The surface covered by this binder is mostly helical, and its character is mixed. Small alanines and a glycine form a shallow, greasy patch, leucine and tryptophan add bulkier hydrophobic ground, and arginines and aspartates bring charge of both signs around them. It belongs to a DUF3293 domain-containing protein from Haloferula, and the binder is an 87-residue minibinder. The structures were predicted by computer, and the verdicts on binding were drawn from scores of those predicted interfaces, not from any measurement.

Target sequence: MSAELPAAYLDTVFILQDPPDPLPLAFAIVTAFNPMDEAQSPDENWAADLRLQGRLAAVGWERFRATGCSPDQSHTEPGWAIVCPLDAAVDLARHFNQRAIWWIEHDQLHLIGCENPNPQPVARFSDRVLPS

Starting binder sequence: MKKKFSVKNLSDEEFDEIGEKTFKAFLDAFKANDLKPLKDFLDSATKKEKDFFASSYDELYNLLKKDASSELLKEFKQVYEDLEKKQ

A model of the two together, with the target as the first chain:
């Protein structure tokens, strides 16, 4: 039985750093933090994030910093908002052993499990963005 | 104008290996409060390793900025600028 995505994924909120205005119509949010939901040290997580950033620089996709958080911000996972095809974002997340990505299209936030990608509507993205 | 550094030609294995080496050198420097480990790494670095560091500079600077002294930050910026001049 494959593991179901944790219910906490459905409650995620986001902090954006220097997002474009207006936001892109379609983009993914991908993290390299805590692969397979297994907690890593901060050093391990930032090392993985640096490898993710390097790959993004190589392909040249438009990107900005986006951090996924629990609603009380007690758990945070820095990541990247990336303007790219949905399937490319899933492939990238799989390389970093991530269980899911976020997909935003016309302000609709979707959760996409990497094992069986099928966008699940969650909420309006703008309702889930915290003030910076 | 900032000179272009390129990581286009790195393989998946190279991204993982070089990323790990680069971050280790950075982390050793940060923990020592002394850029010598990073400077030593860069002195012997290949073109690909230098390009990876340069493409990573902004993110590494942001990490360092959270806890490092202004003196260490200034030195870190100088390391990047010196690398940029050699292009």
């Amino acid at each position: 039985m494959s593991a179901e995505l944790p219910a906490a994924y459905l409650d995620t909120v986001f902090i954006l750093q220097d997002p474009p205005d207006p936001l892109p119509l379609a983009f993914a949010i991908v993290t390299a933090f805590n692969p397979m939901d297994e907690a890593q040290s901060p050093d391990e997580n930032w090392a993985a994030d640096l490898r993710l950033q390097g790959r993004l620089a190589a392909v040249g996709w438009e990107r900005f910093r986006a951090t996924g958080c629990s609603p009380d911000q007690s758990h945070t996972e820095p990541g990247w908002a990336i303007v790219c095809p949905l399937d490319a974002a899933v492939d990238l997340a799989r390389h970093f052993n991530q269980r899911a990505i976020w997909w935003i299209e016309h302000d609709q936030l979707h959760l996409i499990g990497c094992e069986n990608p099928n966008p699940q509507p969650v909420a309006r993205f703008s309702d889930r963005v915290l003030p910076s | 104008m900032k000179k272009k550094f390129s990581v286009k030609n790195l393989s998946d294995e190279e991204f993982d290996e070089i990323g790990e080496k680069t971050f280790k050198a950075f982390l050793d420097a940060f923990k020592a409060n002394d850029l010598k480990p990073l400077k030593d790494f860069l002195d012997s670095a290949t073109k690909k390793e230098k390009d990876f560091f340069a493409s990573s500079y902004d993110e590494l600077y942001n990490l360092l900025k959270k806890d490092a002294s202004s003196e260490l930050l200034k030195e870190f910026k100088q390391v990047y600028e010196d690398l940029e001049k050699k292009q």

In the starting model, the binder met the target with a loop and two helices, its first and third. In the loop, Val7 touched the target's Ala57 and Ala58. Along the first helix, Phe15 lay against the target's Gly54, Arg55 and Ala58, and Phe23 reached into a pocket formed by its Asp43, Trp46, Ala47 and Leu50. Asp12 and Asp16 formed salt bridges with target arginines, and Lys31 formed one with the target's Asp43. On the third helix, Phe52, Ser56, Leu60 and Leu63 faced the target's Leu50 and Trp46, while Glu59 paired with its Arg65.

The first candidate carried E59L. Glu59, on the third helix, formed a salt bridge with the target's Arg65 and touched its Gln53 and Trp80, though it also sat close to the like-charged Asp49. Measured against the starting design, the E59L candidate was predicted to underperform by a wide margin, so the start remained the current lead. Leu59 touched the target's Leu50 and Gln53, but the salt bridge was gone. Leucine has no charge to offer Arg65, which probably cost more than the added greasy contact returned.

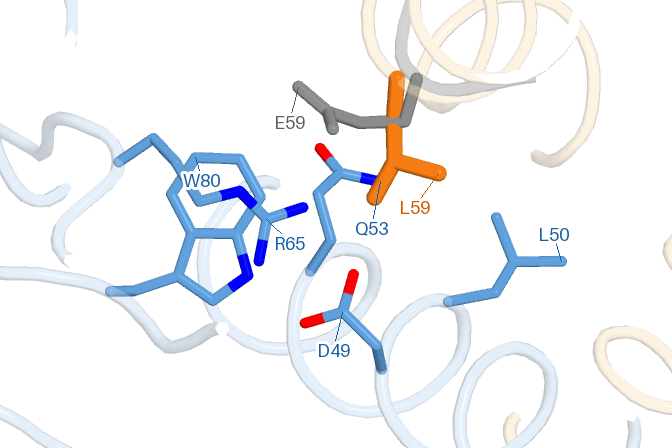
Close-up of E59L, with the old side chain in gray, the new one in orange and the target's Asp49, Leu50, Gln53, Arg65 and Trp80 in blue. In every panel, a dashed line is a polar contact in that particular model; some don't hold up in repeat predictions, and the text doesn't count them.

Next came S55V, also on the third helix. Ser55 had met the target through its backbone, which hydrogen-bonded to Gln53. Under S55V, predicted binding to the target was better, and this candidate became the current lead. The backbone hydrogen bond no longer appeared, and Val55 instead rested against the target's Ala57. A likely reason is that valine's hydrophobic side chain suits an alanine better than serine's polar one.

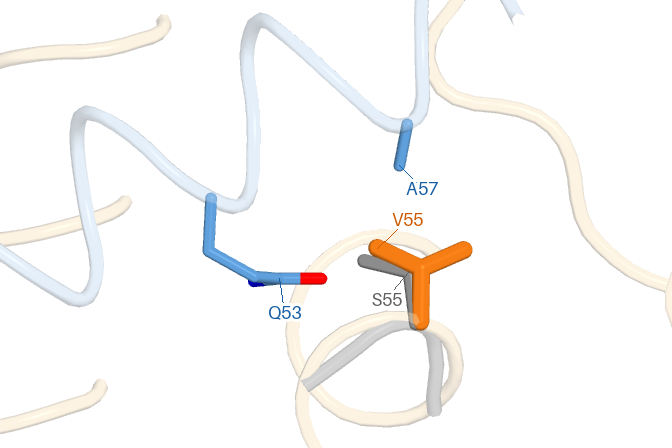
Close-up of S55V, with the target's Gln53 and Ala57.

L27F was then tried on the new lead. Leu27 sat on the first helix against the target's Asp43, one turn before Lys31, which formed a salt bridge with that same aspartate. In comparison to the current lead, the binder carrying L27F showed a predicted loss of affinity, and it was set aside. Phe27 still touched Asp43, but the salt bridge from Lys31 disappeared. The bulkier ring may have disturbed that pairing.

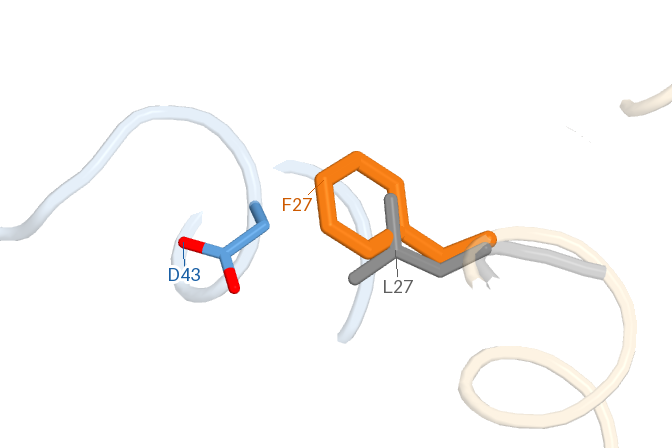
Close-up of L27F, with the target's Asp43.

The F15Y mutation added a hydroxyl group to the ring of Phe15, which covered the target's Gly54, Arg55 and Ala58 from the first helix. When F15Y was put into the binder, predicted affinity for the target fell sharply, and the lead stayed as it was. Tyr15 touched the same three residues, so the contacts alone don't explain the drop. One possibility is that the added polar group was poorly accommodated there.

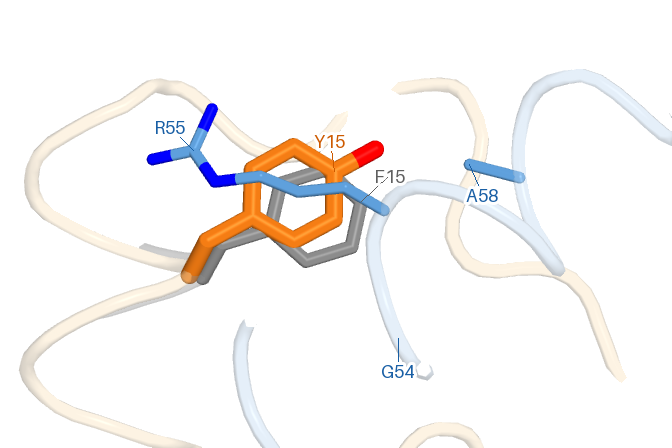
Close-up of F15Y, with the target's Gly54, Arg55 and Ala58.

K31R exchanged one positive side chain for another at the first-helix position that paired with the target's Asp43. With K31R adopted, the target was expected to be held about equally tightly, so the lead did not change. Arg31 kept the salt bridge with Asp43. Charge appears to be what counts here, and both residues supply it.

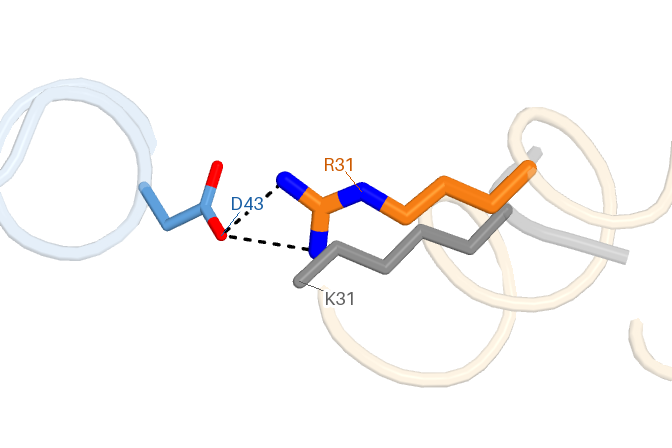
Close-up of K31R, with the target's Asp43.

E59I returned to the third-helix glutamate that was paired with the target's Arg65, this time with a branched hydrophobic residue. Set beside the current lead, the E59I candidate was predicted to do far worse, and it was not kept. Ile59 touched the target's Leu50, Gln53 and Trp80, a fair amount of contact, yet it had no salt bridge. As with leucine, the missing negative charge is the likeliest cause.

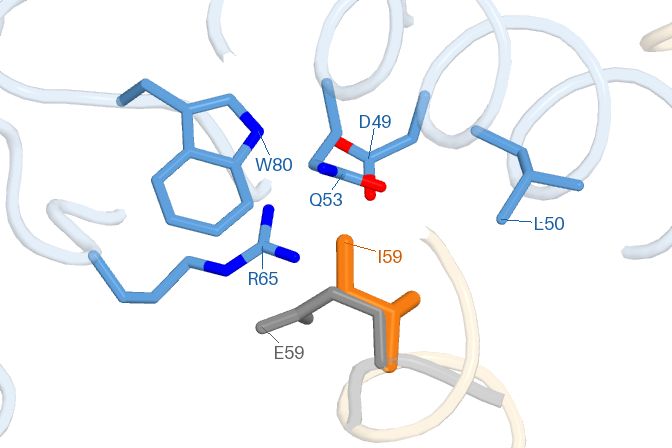
Close-up of E59I, with the target's Asp49, Leu50, Gln53, Arg65 and Trp80.

F52L trimmed an aromatic side chain on the third helix, where Phe52 lay across the target's Leu50 and Gly54. Under F52L, predicted binding was much worse, and the lead held its place. Leu52 kept Gly54 but lost Leu50. Elsewhere, Val7 and Lys8 let go of the target's alanines and Asp16 lost its salt bridge with Arg51, while Phe23, Phe26 and Leu27 picked up new contacts. Leucine is smaller than phenylalanine and may not have filled the space, leaving the binder to settle differently.

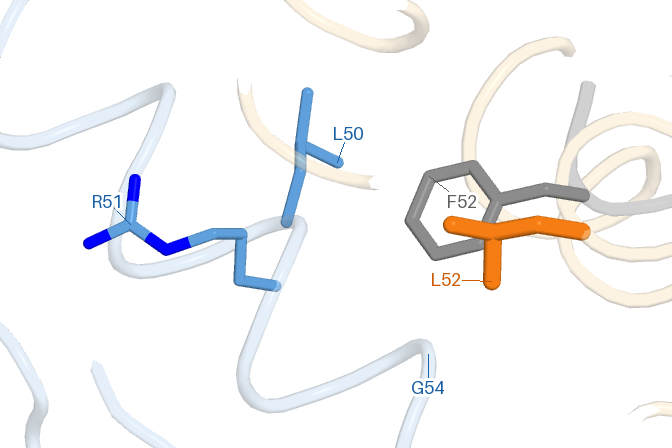
Close-up of F52L, with the target's Leu50, Arg51 and Gly54.

K8L changed a loop residue whose side chain lay against the target's Ala58. In comparison to the current lead, the binder carrying K8L showed a large predicted loss of affinity, and it was dropped. The model did not place this variant reliably against the target, so there are no new contacts to interpret. A hydrophobic residue near an alanine looks reasonable on paper, and the reason for the drop remains open.

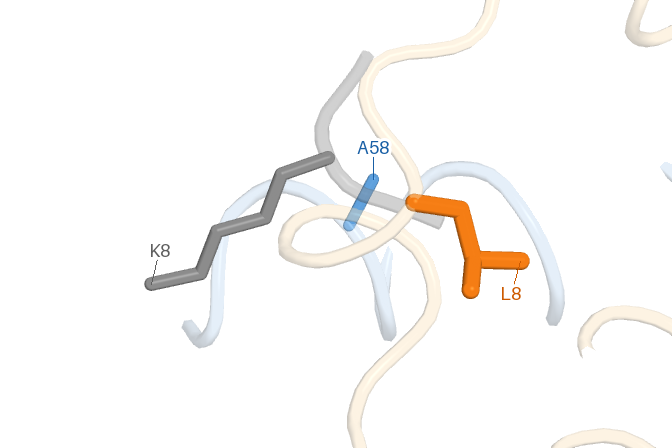
Close-up of K8L, with the variant laid onto the earlier design's pose and the target's Ala58 shown.

S56M put a long, flexible side chain in place of a small one on the third helix. Ser56 had touched the target's Leu50 and hydrogen-bonded to its Gln53. When S56M was put into the binder, predicted affinity fell steeply, and the lead was unchanged. Met56 reached the target's Leu50, Gln53 and Gly54, but the hydrogen bond was lost, as were Phe52's contact with Gly54, Val55's with Ala57 and Glu59's with Trp80. Methionine was probably too large for this spot and displaced its neighbors.

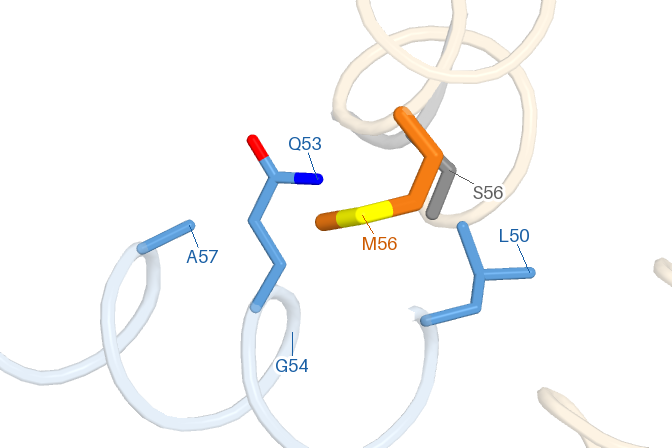
Close-up of S56M, with the target's Leu50, Gln53, Gly54 and Ala57.

F15L revisited the first-helix phenylalanine over the target's Gly54, Arg55 and Ala58, now replacing the ring with a smaller aliphatic side chain. With F15L adopted, the target was expected to be held more tightly, and this candidate, which also carried S55V, became the current lead. Leu15 kept Arg55 and Ala58 but gave up Gly54. Nearby, Asp12 now lay against Arg55 and Glu20 against Arg51, while Lys8 lost its touch on Ala58. Leucine stays hydrophobic while taking up less room, which may have let the neighboring acids sit closer to the arginines.

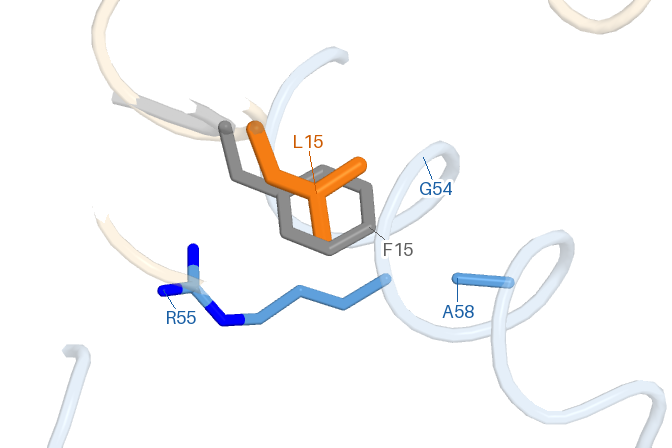
Close-up of F15L, with the target's Gly54, Arg55 and Ala58.

E59K reversed the charge at the third-helix position that held the salt bridge with the target's Arg65, close to its Asp49. Against the current lead, the E59K candidate was predicted to underperform badly, and it was rejected. Lys59 did form a salt bridge with Asp49, but it now sat near the like-charged Arg65. Glu20 also lost its contacts with Arg51, and Val55 its contact with Ala57. Trading attraction to Arg65 for repulsion probably outweighed the new pairing.

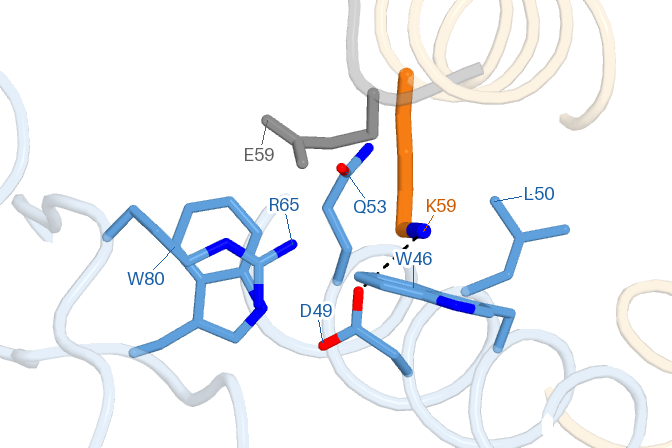
Close-up of E59K, with the target's Trp46, Asp49, Leu50, Gln53, Arg65 and Trp80.

E20K made a similar reversal on the first helix, where Glu20 touched the target's Arg51 and formed a salt bridge with it. Under E20K, predicted binding was essentially unaffected, so the lead stayed. Lys20 still lay along Arg51, without the salt bridge. That pairing seems to have contributed little, perhaps because the binder's Asp16 also offered Arg51 a negative partner.

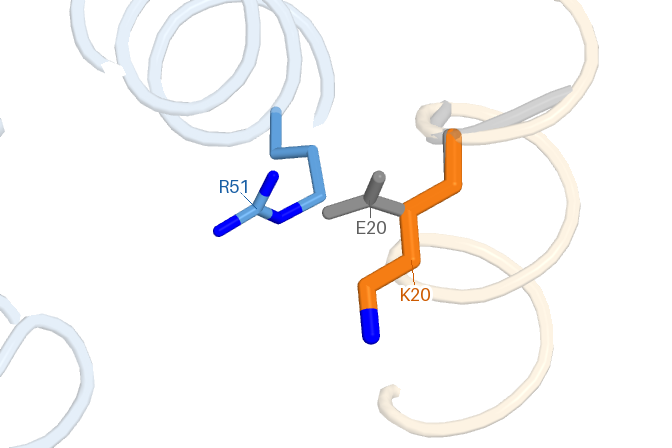
Close-up of E20K, with the target's Arg51.

K31R was tried again, now on the lead carrying both S55V and F15L, where Lys31 still paired with the target's Asp43. In comparison to that lead, the binder carrying K31R showed no real change in predicted affinity, and the lead was kept. Arg31 preserved the salt bridge. Asp16 gained a contact with Arg51 while Glu20 lost its own. Once more, either positive residue seemed to serve.

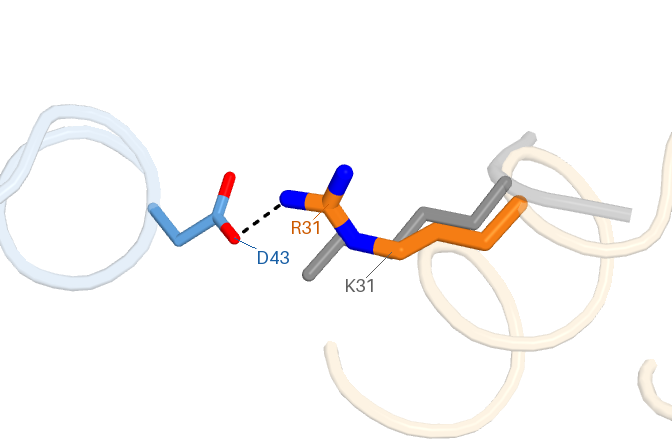
Close-up of K31R on the later lead, with the target's Asp43.

L63V shortened a hydrophobic side chain on the third helix that rested against the target's Trp46. When L63V was put into the binder, predicted affinity for the target fell, and the lead remained in place. Val63 made no lasting contact with the target. Valine is shorter than leucine and probably could not reach the tryptophan.

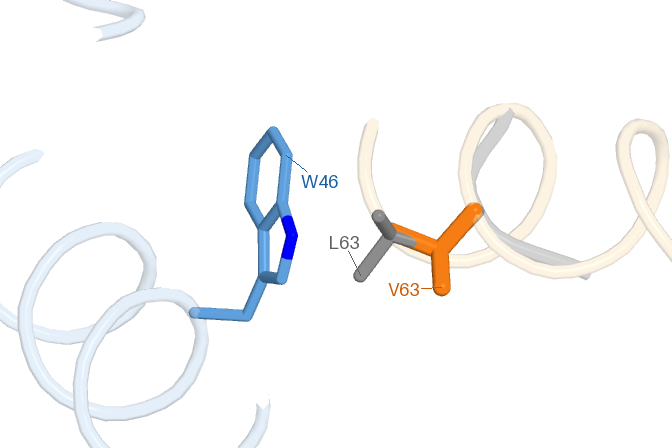
Close-up of L63V, with the target's Trp46.

S56K placed a long, charged side chain where Ser56 touched the target's Leu50 and hydrogen-bonded to its Gln53. With S56K adopted, the target was expected to be held far more weakly, and the candidate was discarded. The predicted position was too uncertain to yield new contacts. Size is a plausible culprit, as it was with methionine, though lysine's charge beside a leucine may also have hurt.

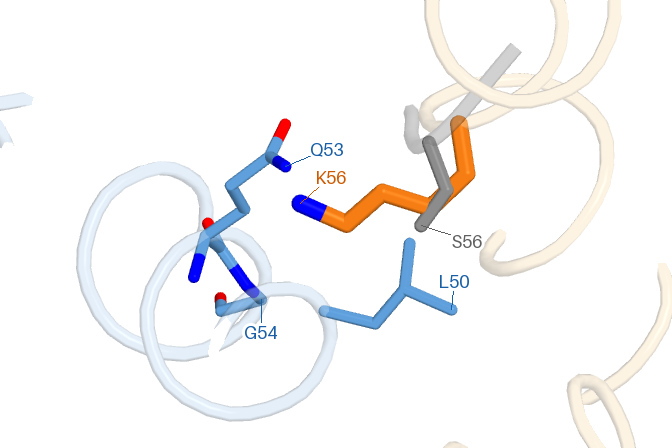
Close-up of S56K, with the target's Leu50, Gln53 and Gly54.

L27E put a negative charge on the first helix where Leu27 touched the target's Asp43. Judged against the current lead, the L27E candidate was predicted to match it, so nothing was carried forward. Glu27 still touched Asp43 despite the like charge. The contacts don't show why this was tolerated, but it suggests that leucine's greasy character mattered little here.

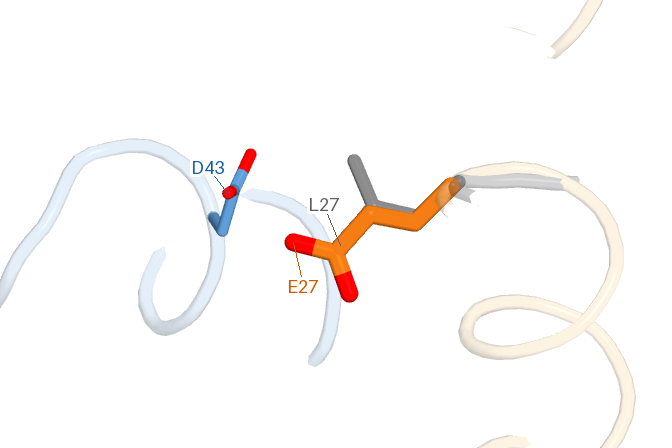
Close-up of L27E, with the target's Asp43.

The overall best was therefore the candidate combining S55V and F15L, predicted to bind far better than the starting design.

Final binder sequence: MKKKFSVKNLSDEELDEIGEKTFKAFLDAFKANDLKPLKDFLDSATKKEKDFFAVSYDELYNLLKKDASSELLKEFKQVYEDLEKKQ

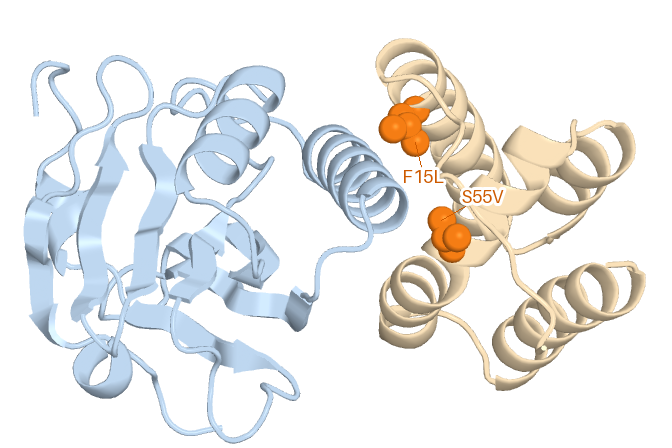
The whole final complex, with the target in pale blue, the binder in pale orange and the side chains that differ from the start as orange spheres.

Taken together, the predictions favored a binder that matched this target's mixed surface piece by piece. Over the shallow patch around Ala57 and Ala58, they favored modest aliphatic side chains: valine at 55 and leucine at 15, where tyrosine fared badly. Around Leu50 and Trp46, they favored keeping phenylalanine at 52 and leucine at 63, since the smaller replacements tried there lost contact. Position 56 called for a small serine that could hydrogen-bond to Gln53, and both longer side chains tried there were costly.

Charge mattered most clearly at position 59, where glutamate faced the target's Arg65 and every replacement, whether hydrophobic or positive, was predicted to be far worse. At 31, lysine and arginine served equally well opposite Asp43. Not every charged contact was critical, as position 20 accepted a reversal. Position 27 tolerated glutamate but not the bulk of phenylalanine, and lysine at 8 is best left alone, although the models gave no clear reason. The main things to avoid are oversized side chains at 56, lost bulk at 52 and 63, and anything but a negative charge facing Arg65.